The target is an Immunity protein 63 domain-containing protein from Acinetobacter, or possibly one domain of it: MLTFSEIQAKVDQICEKIGLEKKRVWPAVQNDGAPYVLIHENKYWYISEERGEVVFEKTTKDFEELLYWIMDDFISSYSFDFELKNRTRGQDFRRIAFSKQIELFGLINDEWKVKKENKIKKVLEIAPFVDI

The starting antibody Fv, numbered sequentially along each chain, is: VH: QVQLVQSGAEVKKPGASVKVSCKASGYTFTSFIIHWVRQAPGQGLEWMGWIVPGNGITNYTQMFQGRVTMTRDTSISTAYMEVSRLRSDDTAVYYCARVGRFFYYSIILFVWGKGTTVTVSS VL: QSALTQPPSASGSPGQSVTISCTGTSSDVGNLGFASWYQQHPGKAPKLMIYELSKRLSGVPDRFSGSKSGNTASLTVSGLQAEDEADYYCSSSAGGRGLVFGGGTKLTVL

Modelled complex:
């Protein structure tokens, strides 16, 4: 199991590699939806809570999977902010945001890029793009 | 705790302007889109637009384009909505509301202000 | 652009179940996976009840449930109680990160 400071160092390395601003990995609940990491029971726990409500709770023994989850949050936040600054009228805002997410994951590695593409396909099955 | 505190009721004459404030607390103000929604007496909810407090980018519904201005002051964590050239049918309760953390849910209004009643009468 | 259609009223007796519909056009169906439901008591601000189609916000009783079939989202209130008497609004995307609300349904507890 990696220590919290080793997790932060790995996340910082990835952010530097892809040109993202380094952000803190939270070690405790923030209650604004920002995910946080706990290390106990020989697992990594990745949890999001907003106003006392658990939005999600995921666990893994694999630190690569934890890093993917942390980077998915950082990349998604950046990508939707990128869309706000680069809007195209008459199209679903997720088009630009999803494209940027795929680009940034591709700068990390091809495996994570494909993993994100597959997740996006599943999201679009439930909520297809609507351009207007 | 997360909350949005709106300014008090306003009474205005036709042709005037009104500026409603929405002070945020309990979270990072610049990280969440603020929407403005109004409700005329006995009517449904009507979306007006949104502002990104971090950079001031706005989007207004077509009906209010040219009459509404949404701004913010990040030093006091406060969003503002101003309607100009008021008409009697602008009489409504005006709400500010904040979206959730997960940005592709930026159309889901998790936190609402209590509303500001604006009455436009001659 | 699309509108969301709700019945203007619904009613039931205490203990019964009531379902409120929210129907969109083909463009709104594509975004009904994000459908949300708001409850509004007289003189109060709207309150988010259901988001992401079927997820309940903390403090919302489990007798409130949301679902979708085709281009219609539904809010079901089971075990109807007097306090459930309120206006209910569905919402979905209107493009440009904008919102559209249904016209609202006045729920009366008989």
């Amino acid at each position: 199991m990696l220590t919290f400071s080793e997790i932060q160092a790995k996340v910082d390395q990835i952010c530097e590699k892809i040109g993202l601003e380094k952000k803190r990995v939270w070690p405790a609940v923030q209650n604004d939806g920002a995910p946080y990491v706990l290390i106990h029971e020989n697992k990594y726990w990745y949890i999001s809570e907003e106003r006392g409500e658990v939005v999600f709770e995921k666990t893994t023994k694999d630190f690569e999977e934890l890093l993917y989850w942390i980077m998915d949050d950082f990349i998604s936040s950046y990508s939707f902010d990128f869309e706000l600054k680069n809007r195209t009228r008459g199209q679903d805002f997720r088009r630009i945001a999803f494209s940027k997410q795929i680009e940034l994951f591709g700068l990390i590695n091809d495996e994570w890029k494909v993993k994100k593409e597959n997740k996006i396909k599943k999201v679009l099955e439930i909520a297809p793009f609507v351009d207007i | 705790q997360v909350q949005l505190v709106q300014s008090g009721a306003e009474v205005k004459k036709p042709g005037a302007s009104v500026k409603v404030s929405c002070k945020a607390s309990g979270y990072t103000f610049t990280s969440f889109i603020i929407h403005w929604v109004r409700q005329a007496p006995g009517q449904g909810l009507e979306w007006m637009g949104w502002i990104v407090p971090g950079n001031g980018i706005t989007n207004y519904t077509q009906m209010f384009q040219g009459r509404v201005t949404m701004t913010r002051d990040t030093s006091i964590s406060t969003a503002y909505m101003e309607v100009s050239r008021l008409r009697s049918d602008d009489t409504a309760v005006y709400y500010c509301a904040r979206v959730g953390r997960f940005f592709y849910y930026s159309i889901i209004l998790f936190v609402w202000g209590k509303g500001t009643t604006v009455t436009v009468s001659s | 652009q699309s509108a969301l259609t709700q019945p203007p009223s619904a009613s039931g007796s205490p203990g019964q179940s009531v379902t409120i519909s929210c129907t969109g056009t083909s463009s709104d169906v594509g975004n009904l996976g994000f459908a949300s439901w708001y409850q509004q008591h007289p003189g109060k601000a709207p309150k988010l009840m259901i988001y992401e189609l079927s997820k309940r916000l903390s403090g919302v009783p489990d007798r409130f449930s949301g679902s979708k079939s085709g281009n219609t989202a539904s809010l079901t209130v089971s075990g109807l109680q007097a306090e459930d008497e309120a206006d209910y609004y569905c919402s979905s995307s209107a493009g440009g990160r904008g919102l559209v609300f249904g016209g609202g349904t006045k729920l009366t507890v008989l």

All structures and outcomes here are computed, with each verdict resting on how a predicted interface scores and none on an experiment.

The first step is heavy Y104W, in CDR-H3, where the tyrosine rests against target F80. The variant outperforms the starting design in silico and becomes the incumbent. The tryptophan keeps F80 and extends to target S76 and S77, while heavy Y105 gains target F98 and heavy F103 trades F80 for V55. The larger indole probably covers more of this helical surface, though the resettling of its neighbours may matter too.

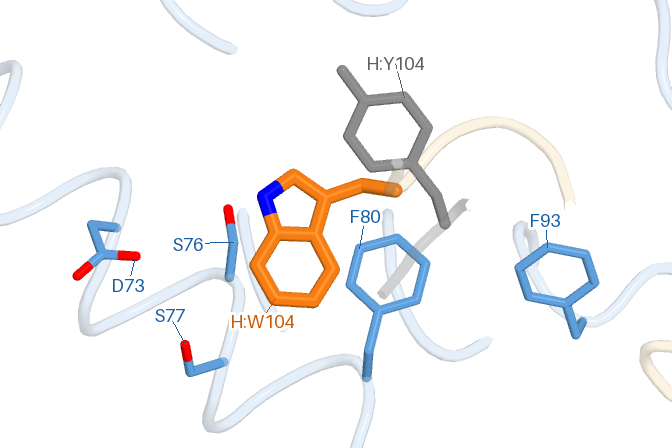
Heavy Y104W beside target S76, S77 and F80, with the old side chain in gray, the new one in orange and target residues in blue. In every panel, a dashed line is a polar contact in that particular model; the text follows the consensus of the predictions, so the two can differ.

Next comes light N31L/G33L, in CDR-L1. The asparagine grazes target I126, A127, P128 and V130, and the glycine just reaches I126. The pair is predicted to impair binding severely. Light L33 meets target R94 and A127, but light L31 finds no lasting partner, and heavy Y105 slips off target K119 and V123. Added bulk in this loop may shift the whole Fv, although either leucine could be responsible.

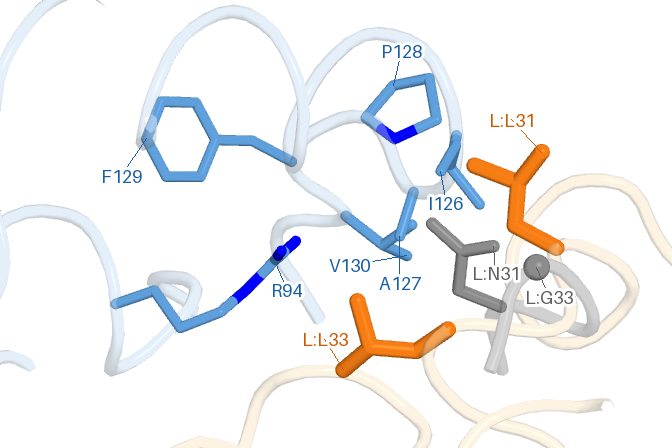
Light N31L/G33L with target R94, I126, A127, P128 and V130.

Step three combines heavy Y105V with light Y51H. The CDR-H3 tyrosine lies against target F98, K119 and V123, whereas the light framework tyrosine only brushes V55. This design is inferior to the incumbent by the score. Neither replacement holds a contact, and heavy I107 loses target F93. Heavy Y105 has more to give up, so a valine too short to span that surface is the likelier cause.

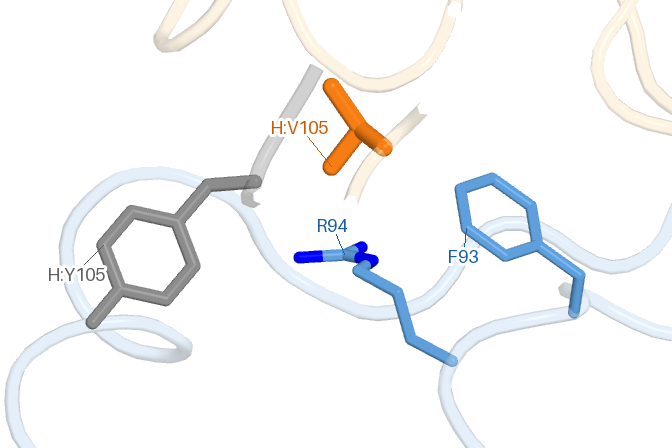
Heavy Y105V near target F93 and R94, with the old binder laid onto the new pose.

Heavy F102H is then tried with light S58R. The CDR-H3 phenylalanine sits among target P35, S48, F56 and D73, and the CDR-L2 serine touches V54. The combination underperforms in silico. The arginine retains V54, but the histidine keeps no stable hold on any of the phenylalanine's partners. That vacancy plausibly accounts for the drop, though the arginine may share in it.

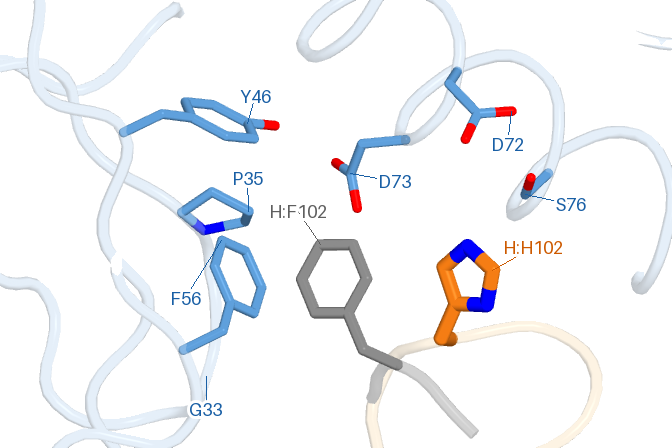
Heavy F102H with target P35, F56 and D73.

The fifth step, heavy R101V/F110K, alters two CDR-H3 residues. The arginine lies over target G33 and A34 and forms a salt bridge with D73, despite the like charge of target K23 nearby; the phenylalanine leans on target E50. By the score, the result is far inferior. The valine retains only G33, while the lysine pairs with E50. The new salt bridge apparently cannot make up for losing the old one together with the aromatic ring.

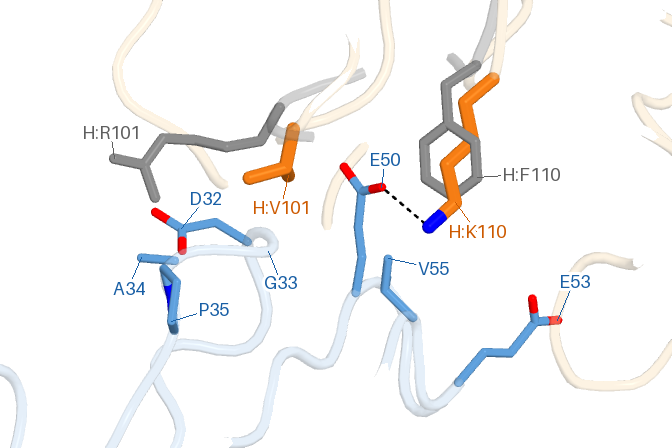
Heavy R101V/F110K with target G33, A34, P35 and E50.

In heavy I33F/Y105D, the CDR-H1 isoleucine starts against target L84 and the tyrosine against F98, K119 and V123. The changes are predicted to impair binding. The phenylalanine still meets L84, but the aspartate makes no persistent contact, even with a target lysine in the area. As with valine, a short residue at heavy 105 seems unable to replace the ring, although both variants carry a second change.

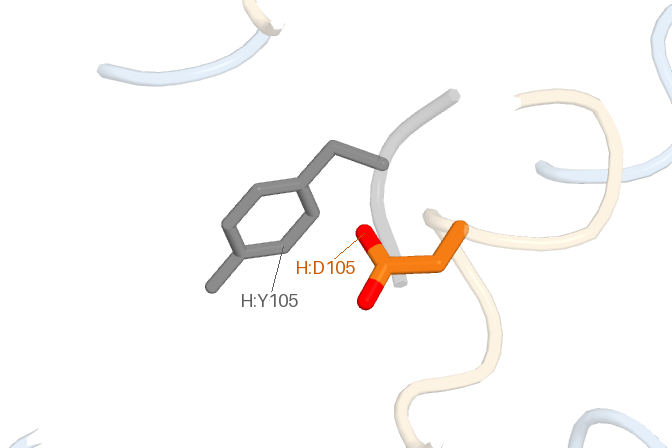
Heavy Y105D, with the old binder laid onto the new pose and no target residue close enough to draw.

Step seven is heavy Y27Q, at a CDR-H1 tyrosine that skims target D32. It scores about level with the incumbent, which stays. The glutamine makes no regular contact, suggesting that this marginal touch contributes little.

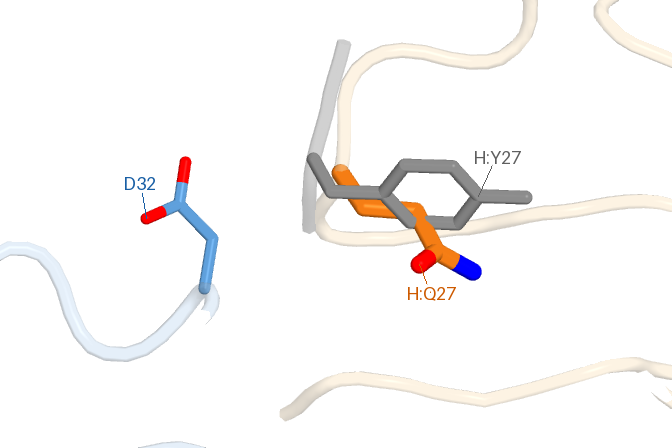
Heavy Y27Q beside target D32.

Heavy V111Q replaces a CDR-H3 valine that sits against target R51. The variant is inferior by the score. The glutamine keeps that contact and adds a hydrogen bond to R51, but elsewhere heavy I33 loses target L84, heavy F102 loses D73 and heavy F103 loses V55. The longer polar side chain may win its bond at the cost of the wider fit.

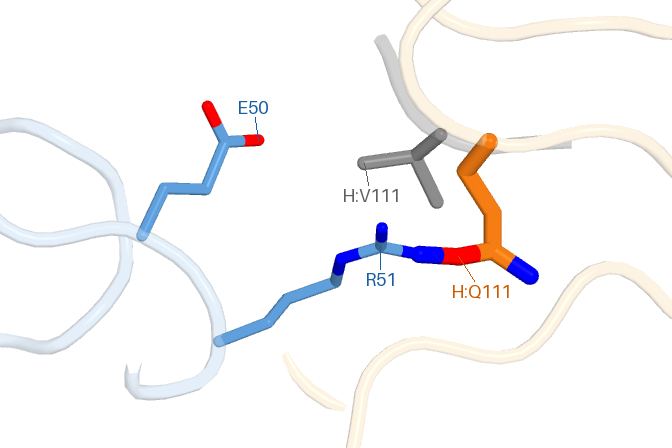
Heavy V111Q with target E50 and R51.

The ninth step, heavy R101S, changes only the arginine that covers target G33 and A34 and pairs with D73. It underperforms the incumbent by a wide margin in silico. The serine stays on G33 and hydrogen bonds to its backbone, but the salt bridge is gone, and heavy W104 and Y105 lose target S77 and F98, respectively. Together with the valine variant, this suggests that heavy 101 needs the reach and positive charge to engage an acidic patch.

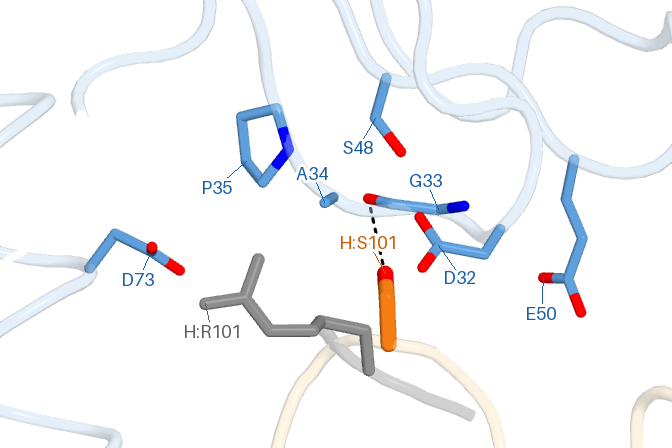
Heavy R101S with target D32, G33, A34 and D73.

Heavy I57D comes next, together with light L53V. The CDR-H2 isoleucine is in glancing contact with target L84, and the CDR-L2 leucine has no consistent partner. The pair is predicted to improve binding, and both changes join heavy Y104W in the incumbent. The aspartate makes no firm contact and the valine just grazes target I126, while heavy F103 loses target V55 and light S58 loses V54. These contacts do not explain the gain.

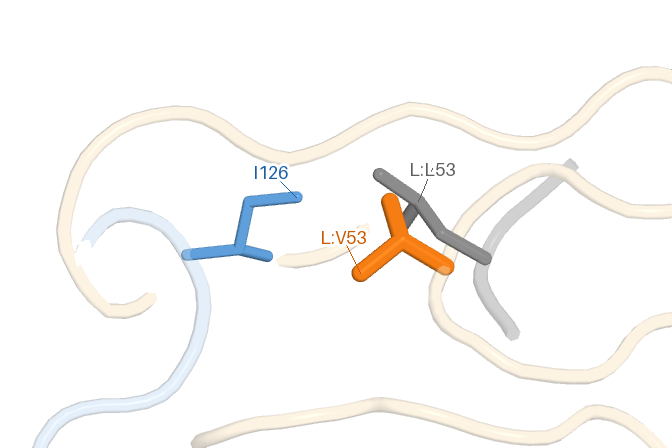
Light L53V beside target I126.

Step eleven pairs heavy F110Q with light V29M. The phenylalanine rests on target E50, and the CDR-L1 valine is at the fringe of target I132. The design is markedly inferior by the score. The glutamine hydrogen bonds to E50 and the methionine has no settled contact. Further away, light R97 loses its salt bridge to target E83 and its hydrogen bond to the F80 backbone, and light K68 releases the I126 backbone. Both polar replacements of heavy F110 thus engage E50 yet fare badly, hinting that the ring helps seat the loop, though neither is tested alone.

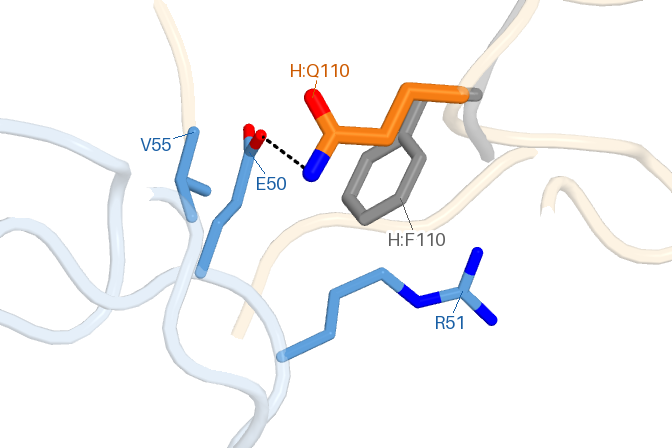
Heavy F110Q with target E50, R51 and V55.

Heavy I33L/W50Q changes the isoleucine on target L84 and a CDR-H2 tryptophan that lies against target R87. It underperforms in silico. The leucine preserves the L84 contact, but the glutamine scarcely reaches R87. Light R97 again loses E83 and the F80 backbone, and heavy I107 leaves F93. Removing the bulky tryptophan is the more drastic change and may loosen this side of the interface.

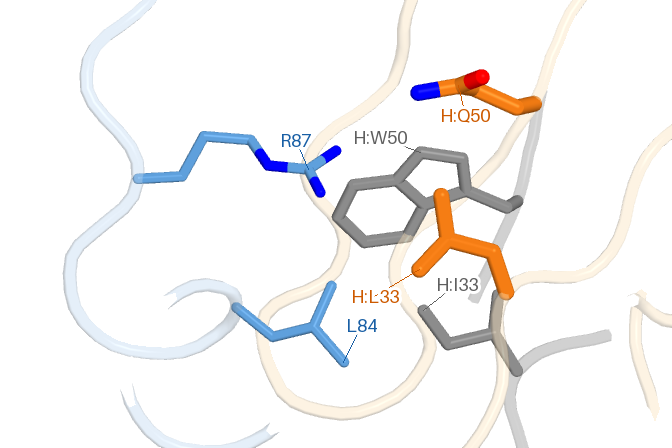
Heavy I33L/W50Q with target L84 and R87.

Step thirteen joins heavy F102R to light G96N. The phenylalanine contacts target P35, S48, F56 and D73, while the CDR-L3 glycine only skirts R87. This design is superior by the score, so both changes carry forward. The new arginine lies along target G33 and P35 and takes over the salt bridge to D73, as heavy R101 turns to target D32 and adds a backbone hydrogen bond to E50. The asparagine settles against target I132. Arginine probably suits this acidic site by supplying length and charge that the mostly neutral histidine lacks, but the asparagine may also contribute.

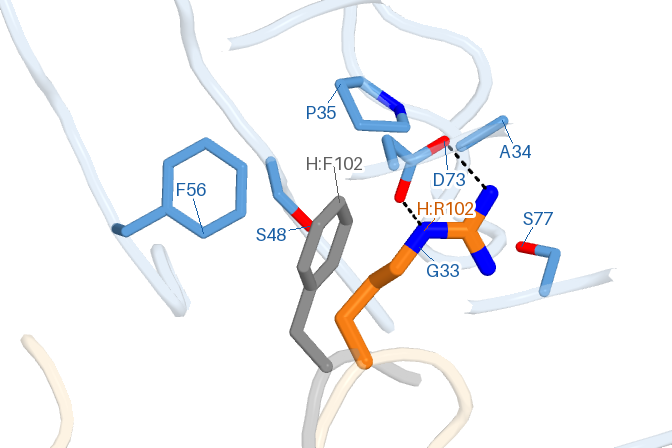
Heavy F102R with target G33, P35, F56 and D73.

Heavy I33L/W104T then replaces the isoleucine on target L84 and the tryptophan across S76, S77 and F80. The prediction is essentially unchanged, and the incumbent is kept. The leucine holds L84, while the threonine has no sustained contact. Heavy W50 regains target R87, and light Y51 and L57 meet V55, which may compensate. The tryptophan therefore looks dispensable in this background, despite its earlier advantage over tyrosine.

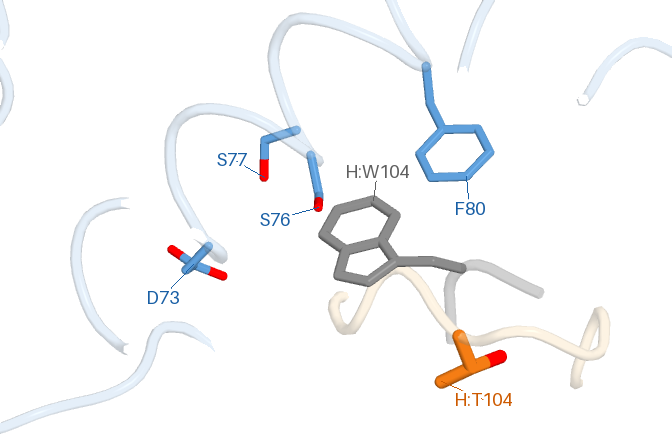
Heavy W104T with target S76, S77 and F80.

The best design overall is that of step thirteen, carrying heavy I57D/F102R/Y104W and light L53V/G96N. It is far superior to the start by the score, and its interface is modelled with confidence. Its sequence is: VH: QVQLVQSGAEVKKPGASVKVSCKASGYTFTSFIIHWVRQAPGQGLEWMGWIVPGNGDTNYTQMFQGRVTMTRDTSISTAYMEVSRLRSDDTAVYYCARVGRRFWYSIILFVWGKGTTVTVSS VL: QSALTQPPSASGSPGQSVTISCTGTSSDVGNLGFASWYQQHPGKAPKLMIYEVSKRLSGVPDRFSGSKSGNTASLTVSGLQAEDEADYYCSSSAGNRGLVFGGGTKLTVL

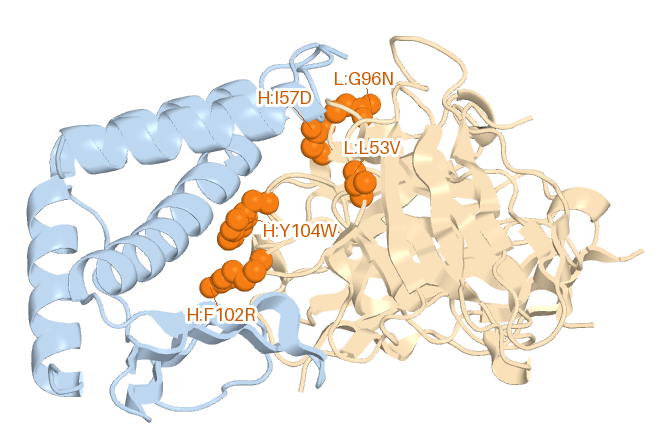
The whole final complex, with the target in pale blue, the binder in pale orange and side chains that differ from the start as orange spheres.

For this target, the predictions favor long, positively charged side chains facing its acidic residues: heavy R101 at D32, heavy R102 at D73, heavy R98 at E50 and light R97 at E83. The evidence is most direct for heavy R101, while heavy R98 and light R97 are never varied. Around these, the models prefer rings at heavy 105, over target F98, K119 and V123, and at heavy 110, over E50, R51 and E53, and probably tryptophan at heavy 50. A compact nonpolar residue suits heavy 111 against target R51, and isoleucine or leucine serves at heavy 33 against L84. Tryptophan is preferred to tyrosine at heavy 104 without appearing essential, and heavy 27 tolerates glutamine.

The predictions argue against shortening heavy R101 or Y105, putting histidine at heavy 102, adding leucines at light 31 and 33 together, or trading the packing of heavy F110 or V111 for a polar bond, bearing in mind that most of these changes are tested only in pairs.